# Designing a nanobody against a DNA polymerase beta subunit

The target was a protein from Desulfobacterales annotated as a DNA polymerase beta subunit, and the sequence used may represent a single domain.

Target sequence: MNISQKNLATYRETARKKENAAKEQIQYRYKKAWKTAYNLSKILKEEFHVTETFVFGSLGYLRPELFHMHSDIDIAVRGLDHKKYYSAVARLMDCDFEVDLIMMDFASNKLRQRIEKEGILL

Starting nanobody (VHH): QVQLQESGGGLVQAGGSLRLSCAASGRTDGDFLTGWFRQAPGKEREFVTAIKWSDGSTNYADSVKGRFTISRDNAKNTAYLQMNSLKPEDTAVYYCAGGVGPYWGDESWYDYWGQGTQVTVSS

Folding the sequences together gives this model.
Amino acid sequence: MNISQKNLATYRETARKKENAAKEQIQYRYKKAWKTAYNLSKILKEEFHVTETFVFGSLGYLRPELFHMHSDIDIAVRGLDHKKYYSAVARLMDCDFEVDLIMMDFASNKLRQRIEKEGILL
Amino acid sequence: QVQLQESGGGLVQAGGSLRLSCAASGRTDGDFLTGWFRQAPGKEREFVTAIKWSDGSTNYADSVKGRFTISRDNAKNTAYLQMNSLKPEDTAVYYCAGGVGPYWGDESWYDYWGQGTQVTVSS
């Protein structure tokens, strides 16, 4: 009984430390994802002459608790020449995150409206 | 890459006004935020206001709303903080800060900091 109670207390303390470390890692990655998204937006505007860039999905919710270590960066743009889409995708893949790139002009009306309502304009 | 320099601090009587400037060198276009933080003696640094360079949108701490106004001049790469109706409680070192992110009042999201300028409001 006493050994079992001490083992349980140690387990709870170890679990709490692991949970706190995981939360700190996710918070760090969340901030890094936002900094990356702003840098990718700059690349899109300067190199591909995009006129608008939105972040949506898990970053766009402004809810860090919905972000996890495998979350993508979801970006939508206006003004990207469709002939350069795959070149843009390739350029954005040179970072620590998986990036999903959506051209607003080619998105469904439902997706476009969702991005305009819920996304963050960069 | 970005360097920030505050100016315009000084001594002013309560009820008076003061304008602070934050001159930036380097990249400040687009999504860049310029924020003002302040630290009174013995207190933690606190958010005052910030402005987004791309669209001019702003955010203010409740304690300064209606009294302080932030603005920017993109041609001069400079942000301004107009402080009116100053109170002794506004006495602090004021810091200009720069960064990117969705959380304008969280100093950990600002990567670039000026050296600070003293504002002293006498009664």

The site on the target comprised a helical face bearing Y30, K31, W34, K35, Y38, N39, K42 and K45, together with L62, P64 and the C-terminal residues I120, L121 and L122. Residues are numbered sequentially along each chain, without an antibody numbering scheme. Every structure and effect described here came from computational prediction, and none was measured. Each round tested a mutation of the binder against the running best, initially the starting nanobody.

## CDR3 at target residues W34 and K35

Round 1 tested D111P in CDR3, where the aspartate formed a salt bridge with the target's K35. The mutation was predicted to be deleterious, and the variant could not be placed reliably on the target. Proline removes the negative charge and restricts the backbone, either of which might have unsettled the loop.

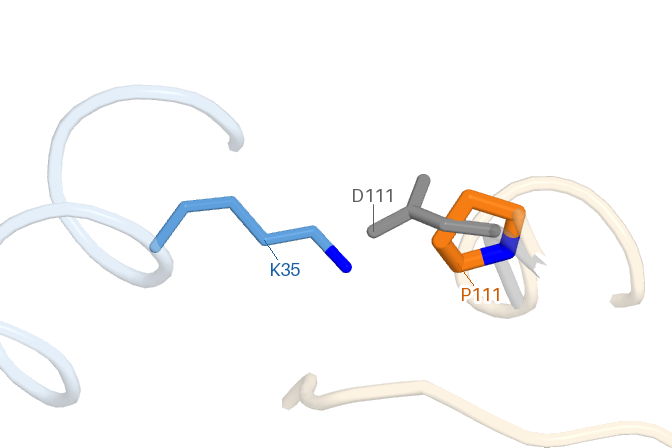
D111P is shown beside the target's K35, with the old side chain in gray, the new one in orange and target residues in blue. Here and below, any dashes link polar atoms that lie close in one sampled model; the text follows the consensus of the predictions, so the two can differ.

In round 2, P102D replaced a CDR3 proline that rested against the target's W34 and L62. The predicted effect was deleterious, with no dependable binding mode. A carboxylate is costly to bury among nonpolar side chains, and the loop may also have missed the rigidity of proline.

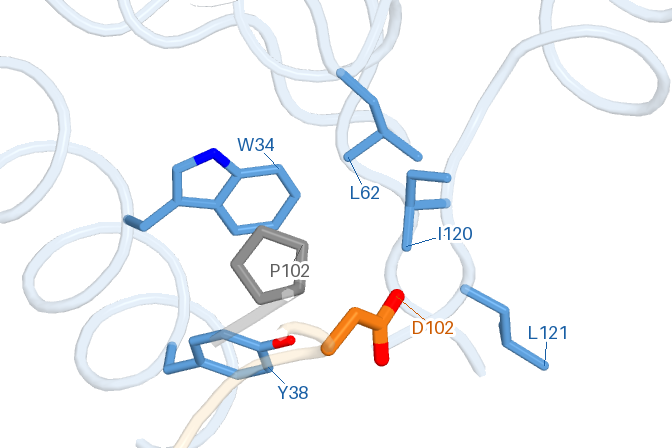
P102D is shown with target residues W34, Y38, L62, I120 and L121.

Round 3 put phenylalanine in the same spot between W34 and L62, as P102F. This too was predicted to be deleterious, leaving the complex uncertain. Hydrophobicity alone was evidently insufficient, which suggested that proline's compact shape or backbone constraint mattered.

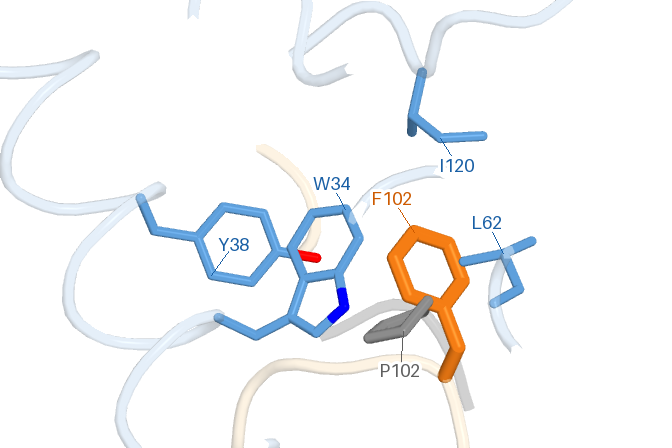
P102F is shown with target residues W34, Y38, L62 and I120.

## CDR2 and CDR1 near the target's C-terminus

The binder's K52, in CDR2, donated a hydrogen bond to the backbone of the target's L121. Round 4 introduced K52W, which was predicted to be deleterious. No trustworthy pose emerged. A bulky, rigid indole probably could not reach the backbone as the flexible lysine had.

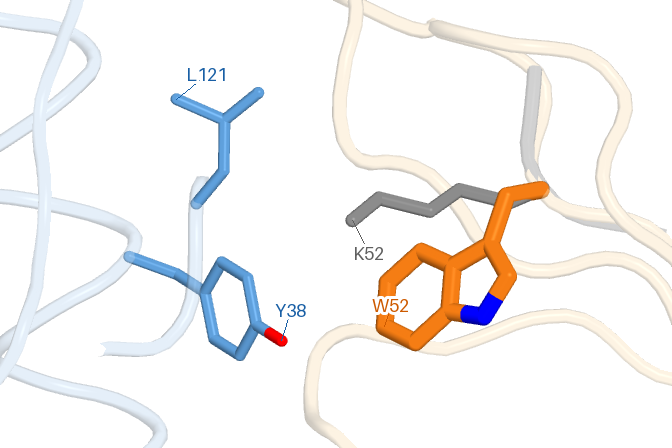
K52W is shown near the target's Y38 and L121.

Round 5 made D31L in CDR1. The aspartate had lain against the target's Y38 and L122 and paired with its K45. Leucine was predicted to be beneficial, and this variant became the running best. L31 hydrogen-bonded to Y38 through its backbone, while the binder's D55 gained packing on L121 and its D111 gained a salt bridge to the target's K31. Giving up an exposed ion pair may have cost little and let the binder settle differently.

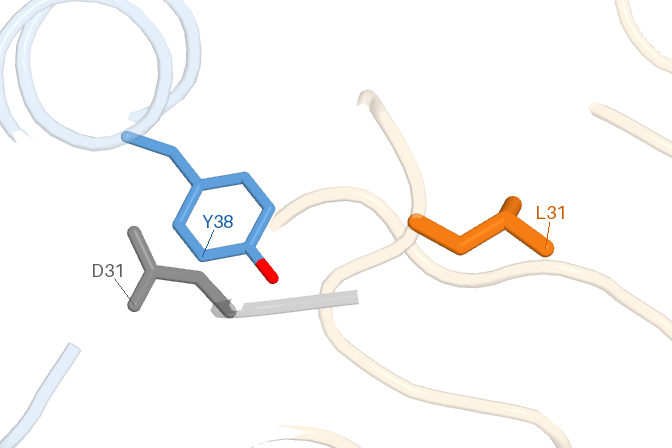
D31L is shown next to the target's Y38.

## CDR3 along the target helix, from Y30 to K35

In round 6, Y103F removed the hydroxyl from a CDR3 tyrosine that both stacked against and hydrogen-bonded to the target's Y30. The prediction was neutral, so tyrosine stayed. F103 contacted Y30 and L62, and this nonpolar packing may have offset the missing hydrogen bond.

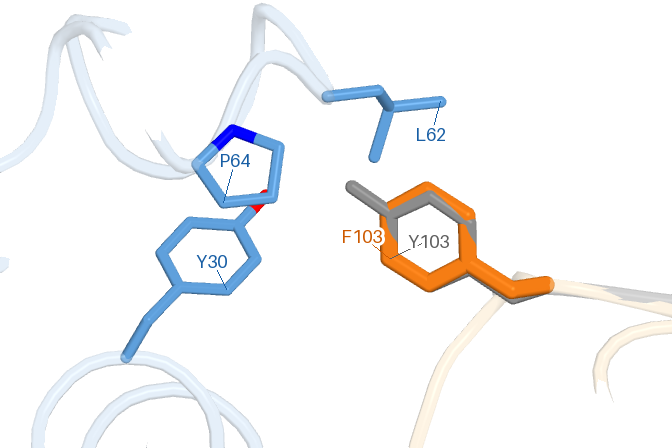
Y103F is shown with target residues Y30, L62 and P64.

Round 7 enlarged the binder's V100, which leaned on the target's K35, through V100I. The extra carbon was predicted to be deleterious. I100 still touched K35, but the K52 hydrogen bond, the D55 packing and the salt bridge from D111 to the target's K31 all disappeared. Such scattered losses suggested that the larger side chain shifted the whole binder.

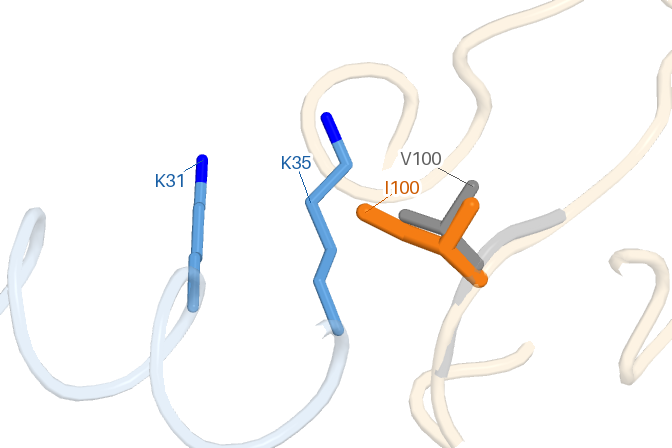
V100I is shown beside the target's K31 and K35.

The neighboring G101 only grazed the target's W34. G101L, in round 8, was predicted to be strongly deleterious and gave no credible placement. Glycine can adopt backbone angles and fit spaces that leucine cannot, so it probably mattered for the shape of the loop despite its scant contact.

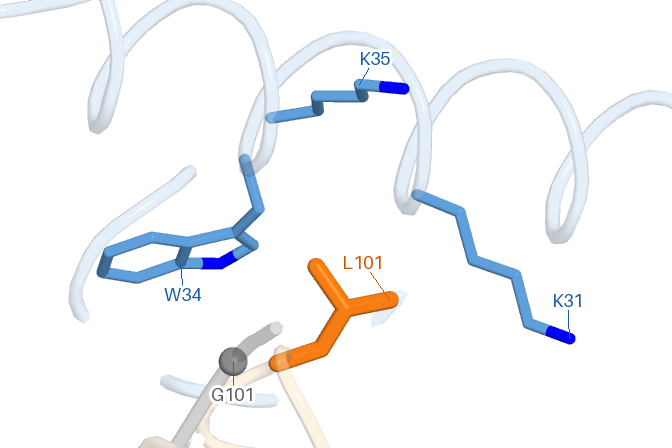
G101L is shown with target residues K31, W34 and K35.

Round 9 examined D111E, lengthening an aspartate that by then formed salt bridges with the target's K31 and K35. A beneficial effect was predicted, and E111 joined L31 in the running best. The glutamate paired only with K35, so the contacts alone did not explain the gain. Its longer reach may have allowed a less strained ion pair.

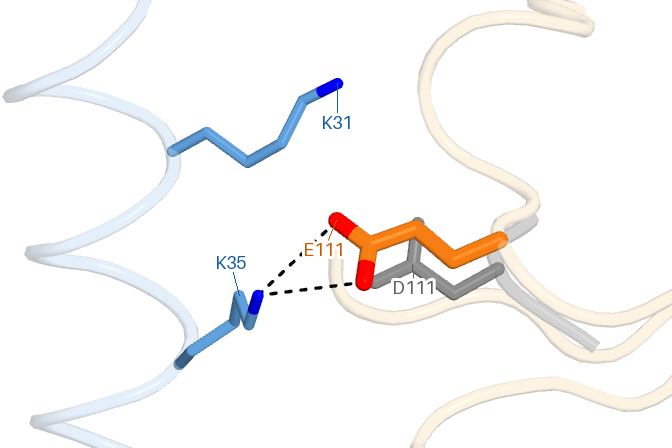
D111E is shown with the target's K31 and K35.

The binder's W109 spread across the target's Y30, K31 and W34 before round 10 changed it through W109F. The smaller ring was predicted to be strongly deleterious, and the binder no longer had a well-defined position. The broad indole was probably needed to cover both aromatic residues and the aliphatic part of the lysine.

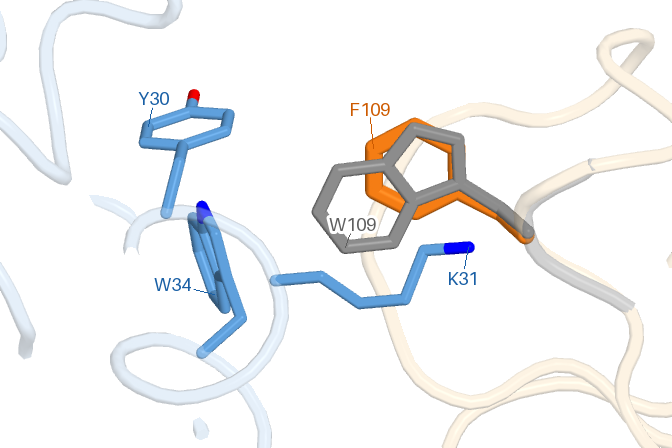
W109F is shown against target residues Y30, K31 and W34.

Round 11 repeated Y103F, now with E111 present. Here the tyrosine hydrogen-bonded to the target's Y30 and packed against both Y30 and L62. This time the mutation was predicted to be deleterious. F103 kept the packing and lost the hydrogen bond. Because tyrosine already reached L62, phenylalanine may have had nothing to offer in exchange, unlike in round 6.

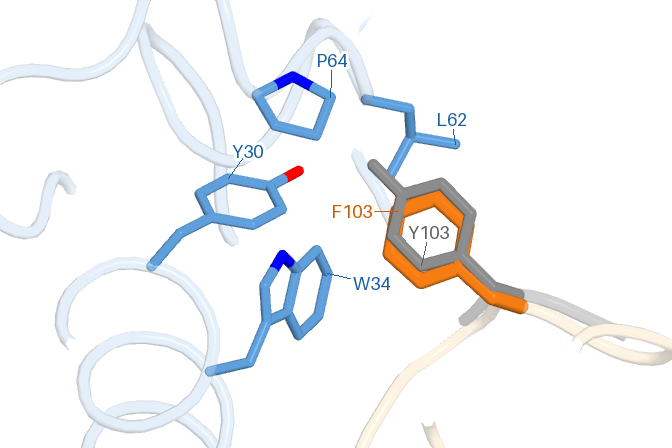
Y103F is shown with target residues Y30, W34, L62 and P64.

## CDR1 and CDR2 around target residues Y38 and L121

In round 12, F32M replaced a CDR1 ring that sat against the target's Y38 and L122. Methionine was predicted to be beneficial and was carried forward with L31 and E111. M32 kept both contacts and also reached W34. Elsewhere in the binder, S54 gained a hydrogen bond to the L122 backbone and V100 gained packing on W34 and Y38, although Y103 lost its hold on Y30. The flexible side chain plausibly let the binder nestle closer to this hydrophobic patch.

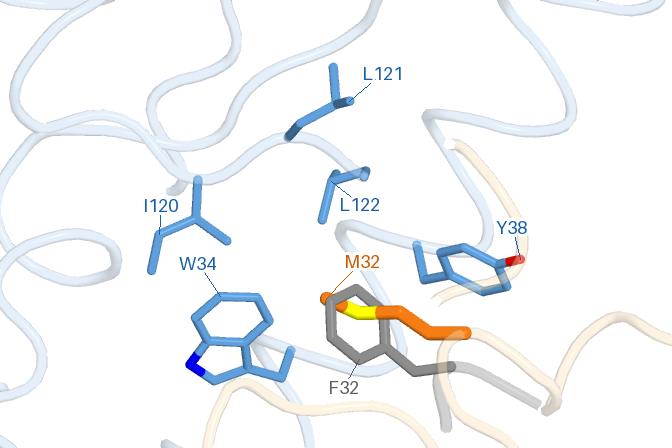
F32M is shown among target residues W34, Y38, I120, L121 and L122.

Round 13 shortened the binder's D55, which lay against the target's L121, with D55S. The predicted effect was strongly deleterious. S55 made no lasting contact, and the adjacent S54 lost its hydrogen bond to L122. Aspartate may have organized the CDR2 turn as well as touching the target.

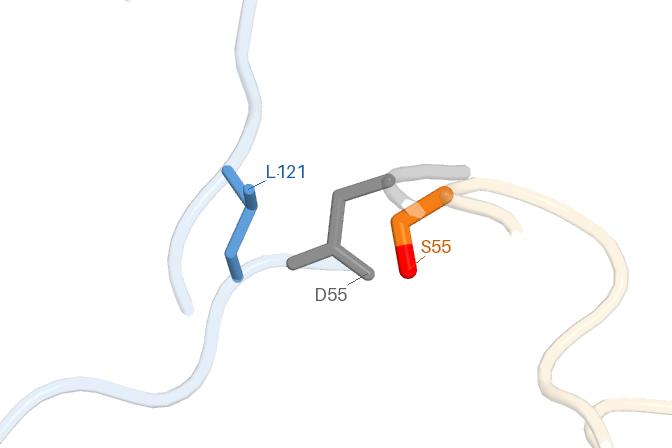
D55S is shown beside the target's L121.

The binder's D29, in CDR1, merely brushed the target's Y38, N39 and K42. Round 14 removed its side chain with D29G, a change predicted to be neutral and not retained. G29 stayed in faint contact with Y38 and K42, while Y103 regained its hydrogen bond to Y30 and M32 lost touch with W34. This peripheral side chain apparently contributed little.

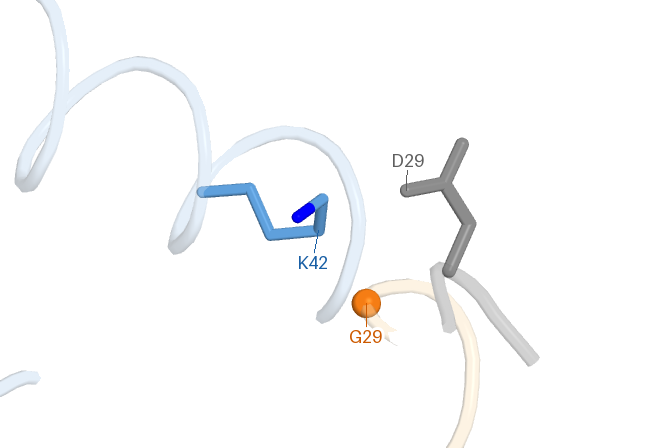
D29G is shown near the target's K42.

## CDR3 and CDR1 at target residues W34 and Y38

Round 15 returned to the binder's P102, still seated on the target's W34 and L62, with P102L. Leucine was predicted to be strongly deleterious, and no convincing complex formed. Acidic, aromatic and aliphatic replacements had all fared worse, pointing to a need for the proline ring itself.

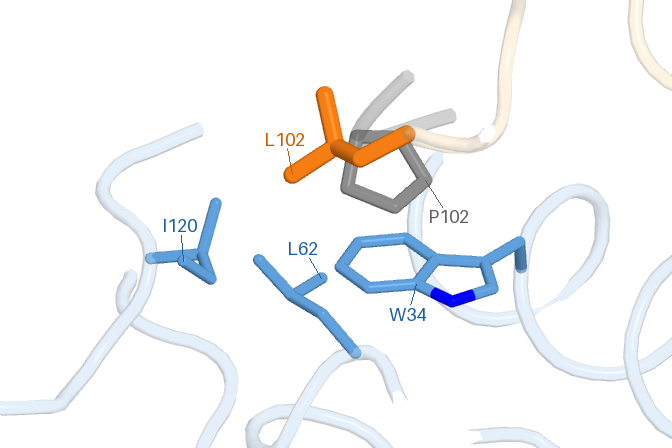
P102L is shown with target residues W34, L62 and I120.

In round 16, L31F altered the CDR1 residue whose backbone hydrogen-bonded to the target's Y38. The prediction was deleterious. F31 hardly met Y38, M32 lost W34 and L122, and S54 lost its hydrogen bond. Y103 recovered its contacts with Y30 and E111 paired with the target's K31, but these did not compensate. The larger ring may have tilted the binder away from the target's C-terminus.

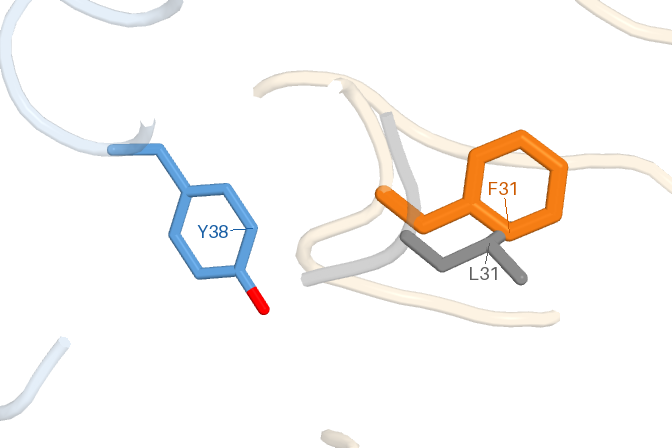
L31F is shown next to the target's Y38.

## The interface as a whole

The best design overall was D31L/F32M/D111E, from round 12. It was predicted to be far better than the start, with a confidently modelled interface.

Final sequence: QVQLQESGGGLVQAGGSLRLSCAASGRTDGLMLTGWFRQAPGKEREFVTAIKWSDGSTNYADSVKGRFTISRDNAKNTAYLQMNSLKPEDTAVYYCAGGVGPYWGDESWYEYWGQGTQVTVSS

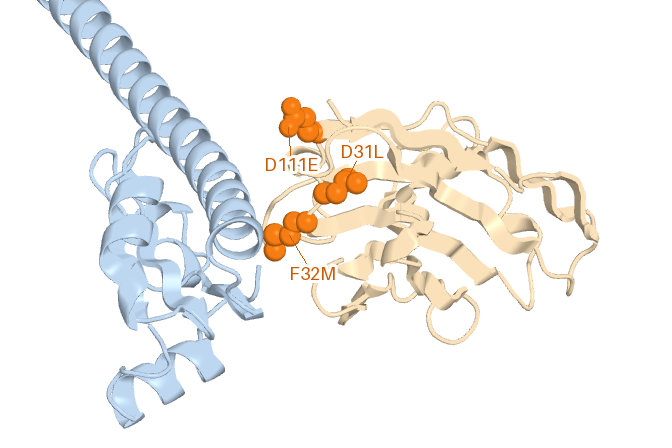
The final complex is shown with the target in pale blue, the binder in pale orange and the side chains of D31L/F32M/D111E as orange spheres.

The predictions favored a binder that covered the target's aromatic residues with closely fitted nonpolar side chains: tryptophan at 109 over Y30, K31 and W34, proline at 102 against W34 and L62, valine at 100 along the helix, and flexible methionine at 32 between W34, Y38 and L122. Leucine suited binder position 31 better than aspartate or phenylalanine.

Polar contacts framed this core. The predictions favored glutamate at 111 opposite the target's K35, with the binder's S108 hydrogen-bonding to the target's K31, although S108 was never varied. In CDR2, K52 and S54 bound the backbone of L121 and L122, with D55 resting on L121. Binder position 29 tolerated glycine, and phenylalanine offered no advantage over tyrosine at 103.

The changes to avoid, by these predictions, were added bulk at binder positions 52, 100 and 101, smaller side chains at 55 and 109, proline at 111, and replacement of P102.